The target is an antibiotic biosynthesis monooxygenase from Wenzhouxiangella sp. XN24, possibly a single domain of it: MFGLLGKIIALHGKREALARVLIDGVGGMPGCLSYIVAYDLQDEDALWVTEVWENKESHEASLSVPSVQDAISEGRSLIWTFGERFETTPVGGTVSARLRKAIRKDGPGETAVPMFTPR

The starting design is a helical minibinder of 91 residues: NRKEEKEKAAKEFVEKYAPEAEEKAKKALEEVMKEEGLSKSEVKDKKFELFANAMREAFREIGKKEGYSEEDVKYFSSFYQPAKEYDKFLQ

Predicted complex (target, then binder):
Amino acid sequence: MFGLLGKIIALHGKREALARVLIDGVGGMPGCLSYIVAYDLQDEDALWVTEVWENKESHEASLSVPSVQDAISEGRSLIWTFGERFETTPVGGTVSARLRKAIRKDGPGETAVPMFTPR
Amino acid sequence: NRKEEKEKAAKEFVEKYAPEAEEKAKKALEEVMKEEGLSKSEVKDKKFELFANAMREAFREIGKKEGYSEEDVKYFSSFYQPAKEYDKFLQ
């Protein structure tokens, strides 16, 4: 697995618009296992993107997909600059079924959710 | 009102200092293109992050020289759209 963690600084007042472009443009890409856009709590113009891909090659291939190219083009007009960028090797973790359930609204019977907390 | 006055000051800062910052950032981009043997047509969107970062650093240097606080420079320069000048440079 191949991971990315990056900070992007939007034009002042454009962080929400940039987040929407990124979420809409990359969601459902082949080989993308996770794509989360989050607001920085200290800088009102900054957001973080965390990505997990099956491999580095699938991430590189995604850059040729028309929807990703459109998102890059639209996103550039909303970006002031960039912050830190890190490449990682994801080694494991858990994803709450509540997150998948909130994103996915198809198929009856997909309601079982593991309980972590006894209380 | 005070918000409107700060936004006006930011636009004036960008208008005044963008030409100098752009000259510095384009030089940085040209040097990397030369080192990597890339033509303008080959660059496309590959070096936008480099250009945007060079613009940020150029505004920081100019703002320090001109006596602005780091906080003011960060706020004012966030009104600059590097994509417009980047795309123009590549034409």

The site spans target strand residues W80, T81 and F82, helix residues R76 and S77, and loop residues including L11, H12, D43, D45 and I79. The binder meets it with helices 2, 3 and 4 and the loop joining the last two. All structures and binding effects described here come from computation, not measurement. Each mutant is built on, and compared with, the working design, the best one so far.

## Mutant 1: Y75T

Binder Y75, in helix 3, rests against target H12. With threonine there, the design falls far behind in the prediction. No reliable pose emerges, perhaps because the short side chain cannot replace the ring's broad contact with histidine.

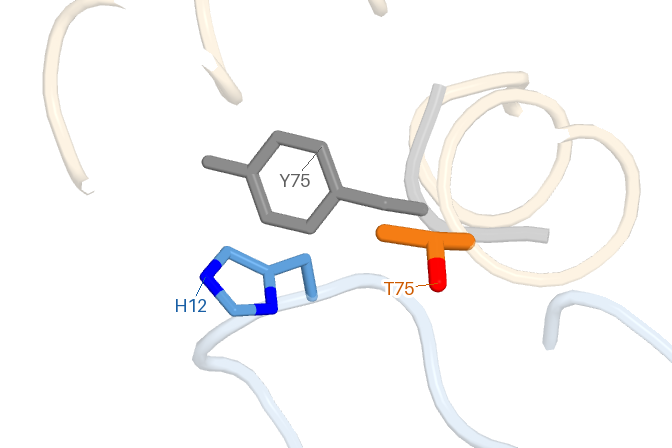
Y75T beside target H12, with the old side chain in gray, the new one in orange and target residues in blue. In every panel, a dashed line is a polar contact in that particular model; the discussion ignores those that don't recur across predictions.

## Mutant 2: A52S

In helix 2, binder A52 touches target F82 and makes a backbone hydrogen bond to target T81. The calculation favors serine, and A52S enters the working design. The hydrogen bond remains, while the packing shifts from F82 to T81. A small polar side chain may suit the threonine neighbor better.

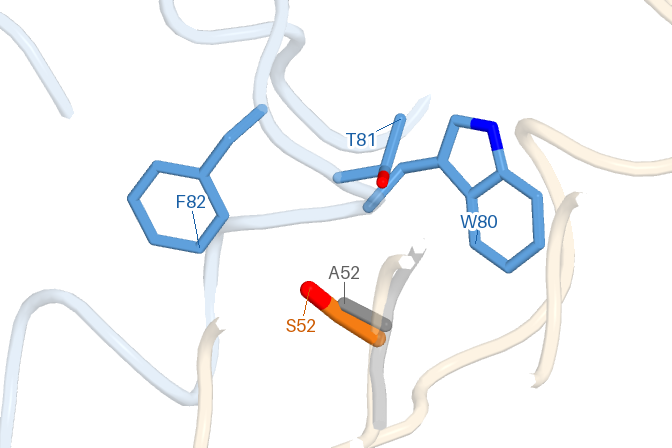
A52S with target W80, T81 and F82.

## Mutant 3: E7I

Binder E7 lies in helix 1, without lasting contact with the target. Isoleucine is predicted to weaken binding. It makes no steady contact either, so the interface offers no explanation.

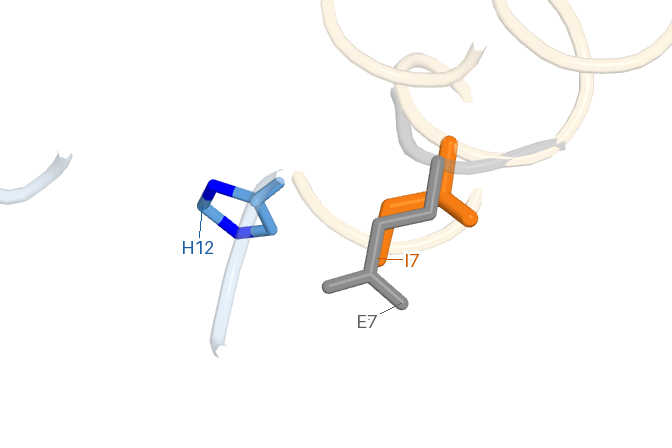
E7I with target H12.

## Mutant 4: D87N

Binder D87, in helix 4, forms a salt bridge with target R76. Asparagine is strongly disfavored by the calculation, which finds no dependable pose. Since the substitution keeps the size but removes the charge, the attraction to arginine is probably what matters.

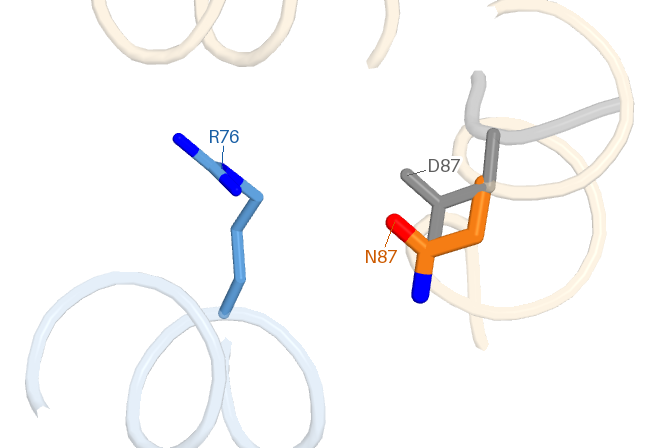
D87N with target R76.

## Mutant 5: Y75T

Threonine again replaces the binder tyrosine that lies against target H12, now in a design carrying A52S. The mutant comes out far behind in the prediction. Its pose is again uncertain, so serine at binder position 52 does not appear to compensate for the missing ring.

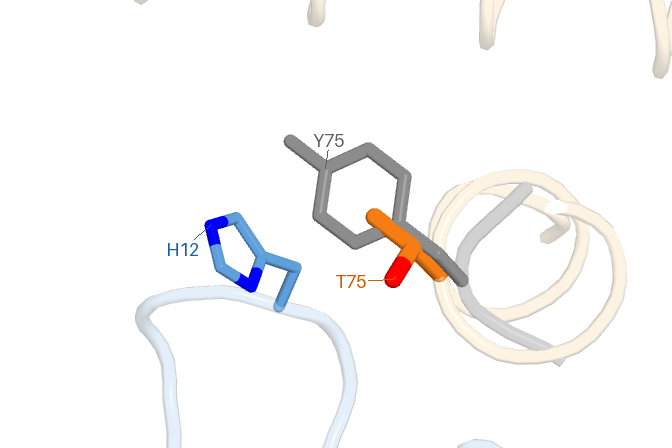
Y75T with target H12.

## Mutant 6: D87A

Alanine takes the place of the binder aspartate paired with target R76. Predicted binding weakens sharply, and the binder cannot be placed with confidence. Alanine is good for helices but, like asparagine, uncharged, which again points to the salt bridge.

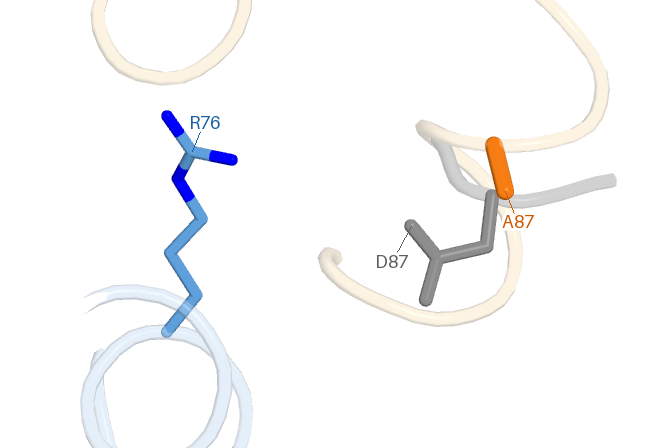
D87A with target R76.

## Mutant 7: S77T

The binder's S77, in helix 3, packs against target W80. The calculation strongly disfavors threonine here. It still touches W80, but binder Y75 loses target H12 and binder S78 loses W80. The extra methyl group may push this stretch of helix out of position.

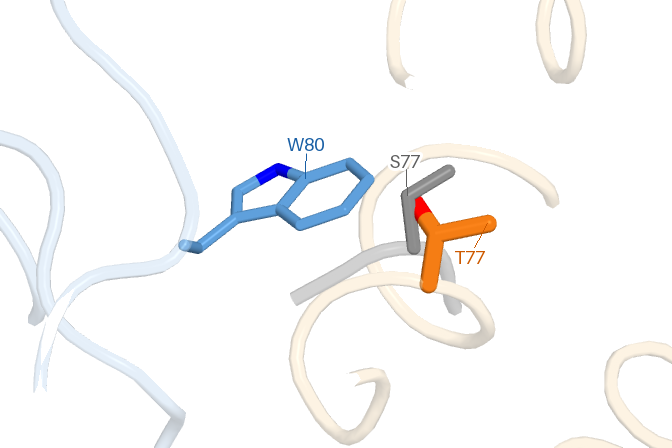
Binder substitution S77T with target W80.

## Mutant 8: S78N

Binder S78, also in helix 3, touches target W80 and shares a backbone-to-backbone hydrogen bond with target H12. Asparagine puts the design far behind in the prediction. Both contacts survive and packing on H12 is added, but the salt bridge from binder D87 to target R76 disappears. Accommodating the longer side chain may shift the binder at a distant point.

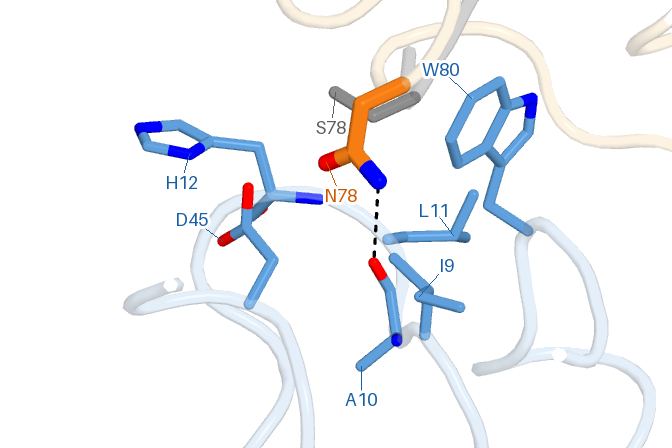
S78N among target I9, A10, L11, H12, D45 and W80.

## Mutant 9: F79H

Binder F79, at the end of helix 3, lies against target H12. Histidine is predicted to strengthen binding, so F79H joins A52S in the working design. The new ring still packs on H12, and binder Q81 regains a hydrogen bond to the backbone of target S77 that the starting design had. A smaller, more polar ring may let the adjoining loop settle more favorably.

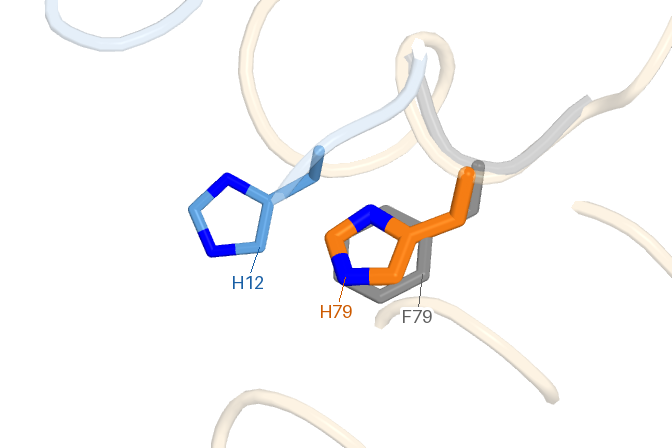
F79H with target H12.

## Mutant 10: Q81N

From the loop between helices 3 and 4, binder Q81 packs on target L11 and hydrogen-bonds to the backbone of target S77. Asparagine comes out behind in the prediction. It keeps L11 but loses the hydrogen bond, and the bridge from binder D87 to target R76 also goes. One methylene shorter, the amide probably cannot reach its partner.

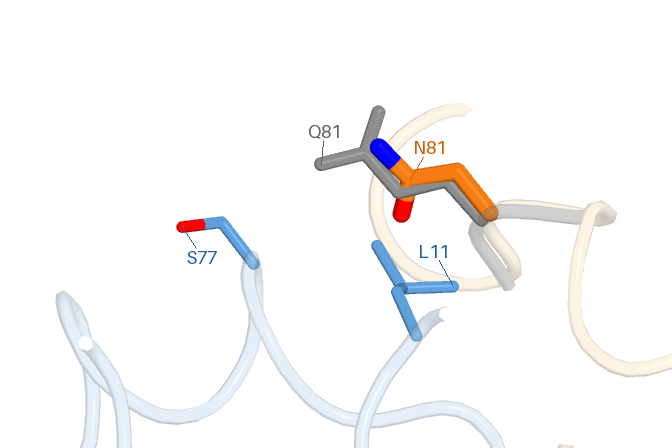
Q81N with target L11 and S77.

## Mutant 11: Q81L

Leucine replaces the same binder glutamine, which touches target L11 and bonds to the target backbone. The predicted loss of binding is large, with no trustworthy pose. Leucine might suit L11, but its side chain cannot donate a hydrogen bond, a likely reason for the drop.

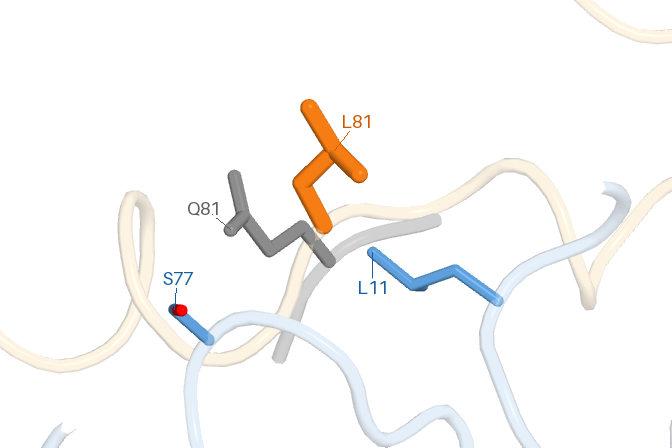
Q81L, laid onto the earlier design's pose, with target L11 and S77.

## Mutant 12: Y80I

Binder Y80, in the same loop, packs against target W80. Isoleucine is heavily disfavored by the calculation. It still touches the tryptophan, so lost contact does not explain the result. A branched aliphatic group may fit the indole, or support the loop, less well than a flat ring.

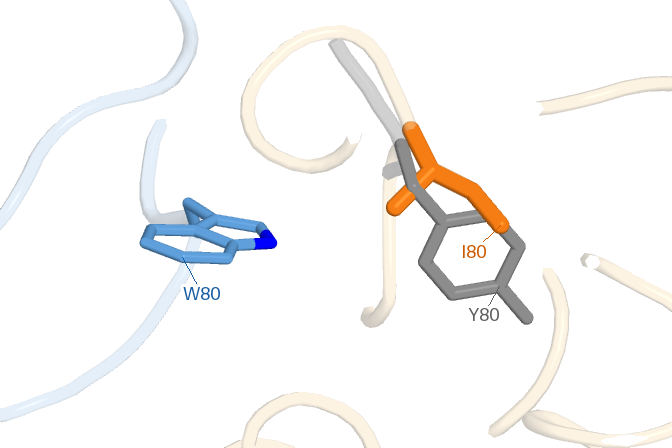
Y80I with target W80.

## Mutant 13: S78Y

In the current working design, binder S78 hydrogen-bonds to target D45, besides its contacts with target H12 and W80. Tyrosine is predicted to weaken binding greatly. No convincing pose is found, suggesting that the ring is too bulky for this enclosed spot.

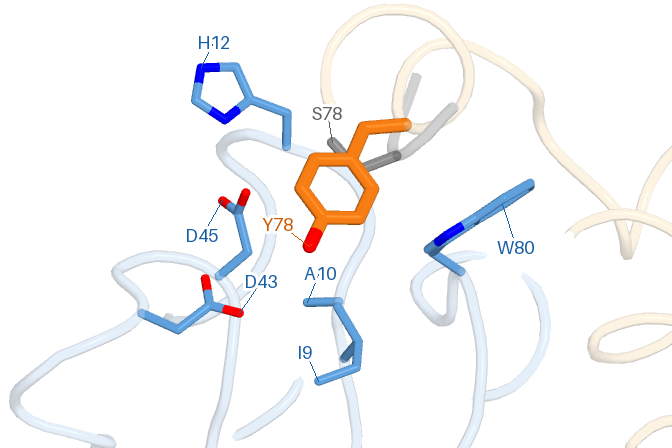
S78Y among target I9, A10, H12, D43, D45 and W80.

## Mutant 14: S78T

Threonine now replaces that binder serine between target H12, D45 and W80. This mutant comes out ahead in the prediction, and S78T is carried forward with A52S/F79H. The hydrogen bonds and the W80 contact persist, with added packing on target H12 and D45. There seems to be room for a methyl group beside the hydroxyl, though not for asparagine or tyrosine.

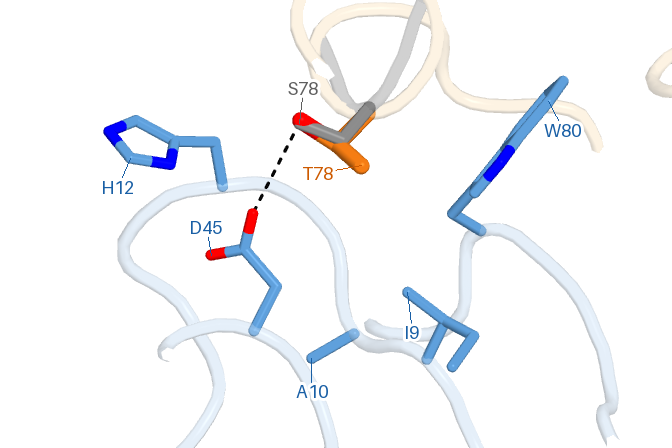
S78T among target I9, A10, H12, D45 and W80.

## Mutant 15: Q81Y

Tyrosine replaces binder Q81, the partner of target L11 and the target S77 backbone. The calculation puts it far behind. The ring only grazes target L11 and W80, and the hydrogen bond is gone. Taken with asparagine and leucine, this suggests that the position needs both glutamine's reach and its amide.

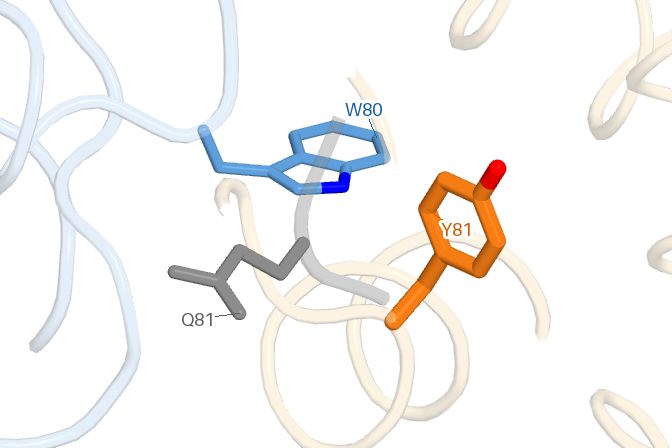
Q81Y with target W80, the old binder laid onto the new pose.

## Mutant 16: Y86H

Binder Y86, in helix 4, packs against target R76. Histidine is disfavored by the calculation. It hardly reaches the arginine, and a new backbone hydrogen bond between binder N53 and target T81 does not make up the difference. Tyrosine's larger ring probably offers a better face for the positively charged side chain.

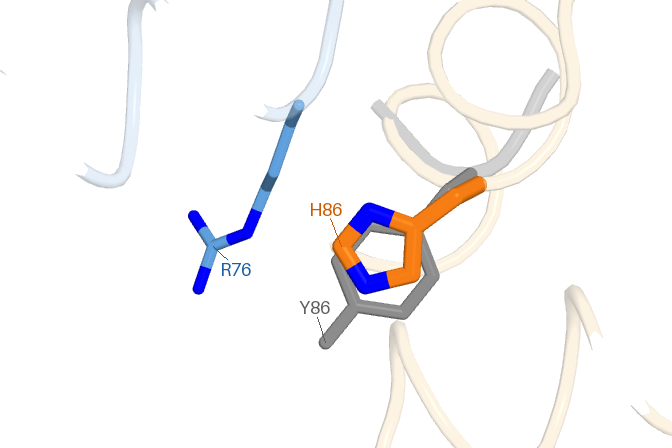
Y86H with target R76.

## Mutant 17: P82L

Binder P82 begins helix 4 and touches target W80. With leucine, predicted binding is much weaker and the pose is unresolved. Proline likely contributes both a compact ring against the indole and a rigid backbone at the turn into the helix.

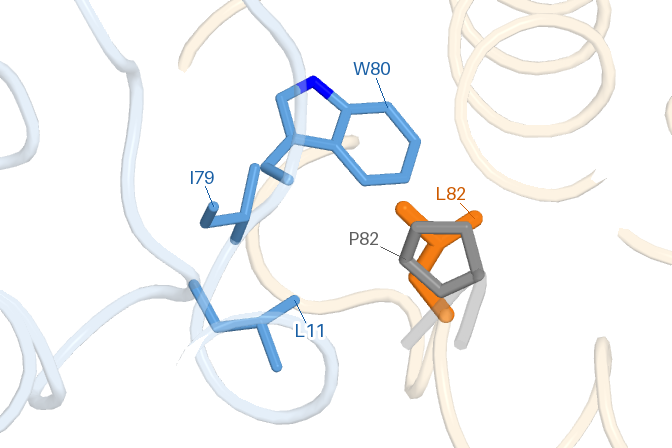
P82L with target L11, I79 and W80.

## Mutant 18: F48A

Binder F48, in helix 2, packs across target R76, I79 and F82. Alanine drops the design far behind in the prediction. No well-defined pose remains, as might be expected when a methyl group is left to cover a largely hydrophobic patch.

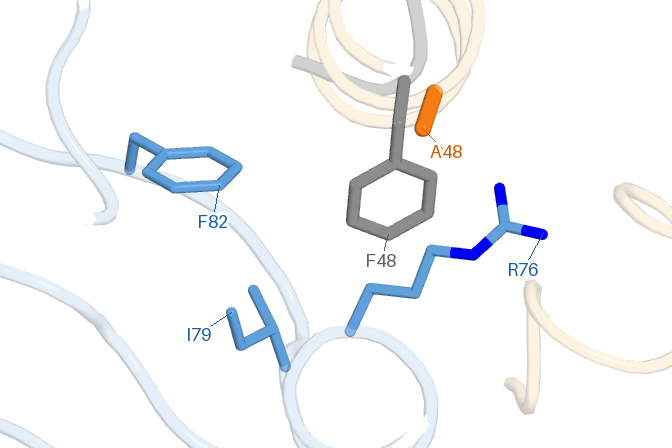
F48A, laid onto the earlier design's pose, with target R76, I79 and F82.

## Mutant 19: E7R

Binder E7, in helix 1, only brushes target H12 in the working design. Arginine leaves predicted binding essentially unchanged, and the substitution is not kept. It forms no steady target contact. Since either charge is tolerated while isoleucine was disfavored, this position may simply prefer a polar, helix-friendly residue.

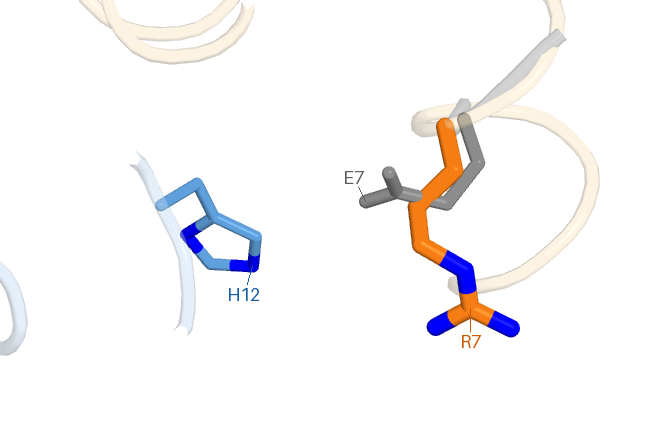
E7R with target H12.

## The final design

The best design carries A52S/S78T/F79H and comes out far ahead of the start in the prediction, with a confidently modelled interface.

Its sequence is: NRKEEKEKAAKEFVEKYAPEAEEKAKKALEEVMKEEGLSKSEVKDKKFELFSNAMREAFREIGKKEGYSEEDVKYFSTHYQPAKEYDKFLQ

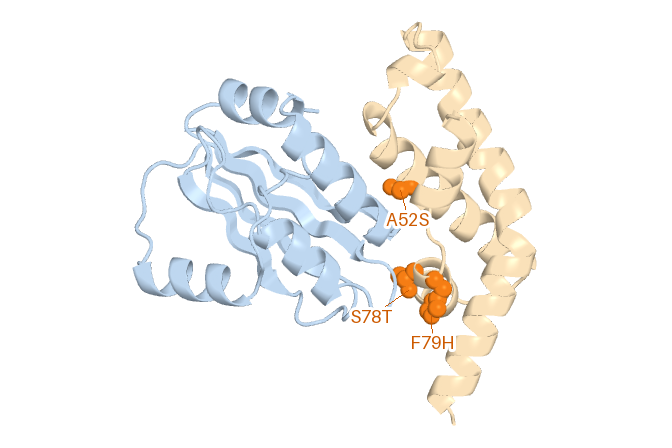
The final complex, with the target in pale blue, the binder in pale orange and the side chains that differ from the start as orange spheres.

## What this target wants

The predictions favor a close fit around target W80, which is surrounded by binder M55, R56, F59, S77, T78, Y80 and P82. Among those varied, the preferences are serine at 77, an aromatic ring at 80 and proline at 82. Near target H12, they favor tyrosine at binder position 75, histidine at 79, and threonine at 78, whose hydroxyl can bond to target D45.

Target R76 appears to want a negative charge at binder position 87 and large aromatic rings at 48 and 86; in the final model, the binder's own D45 also forms a salt bridge with it. Glutamine is favored at binder position 81, where it reaches the target S77 backbone, and serine at 52, beside target T81. Binder N53 bonds to target T81 and binder K74 pairs with target D43, though neither was varied.

The calculations argue against neutralizing binder position 87, trimming the rings at 48, 75, 80 or 86, replacing Q81 or P82, and enlarging 77 beyond serine or 78 beyond threonine. The predicted gains all come from modest substitutions that keep the side chain's general shape.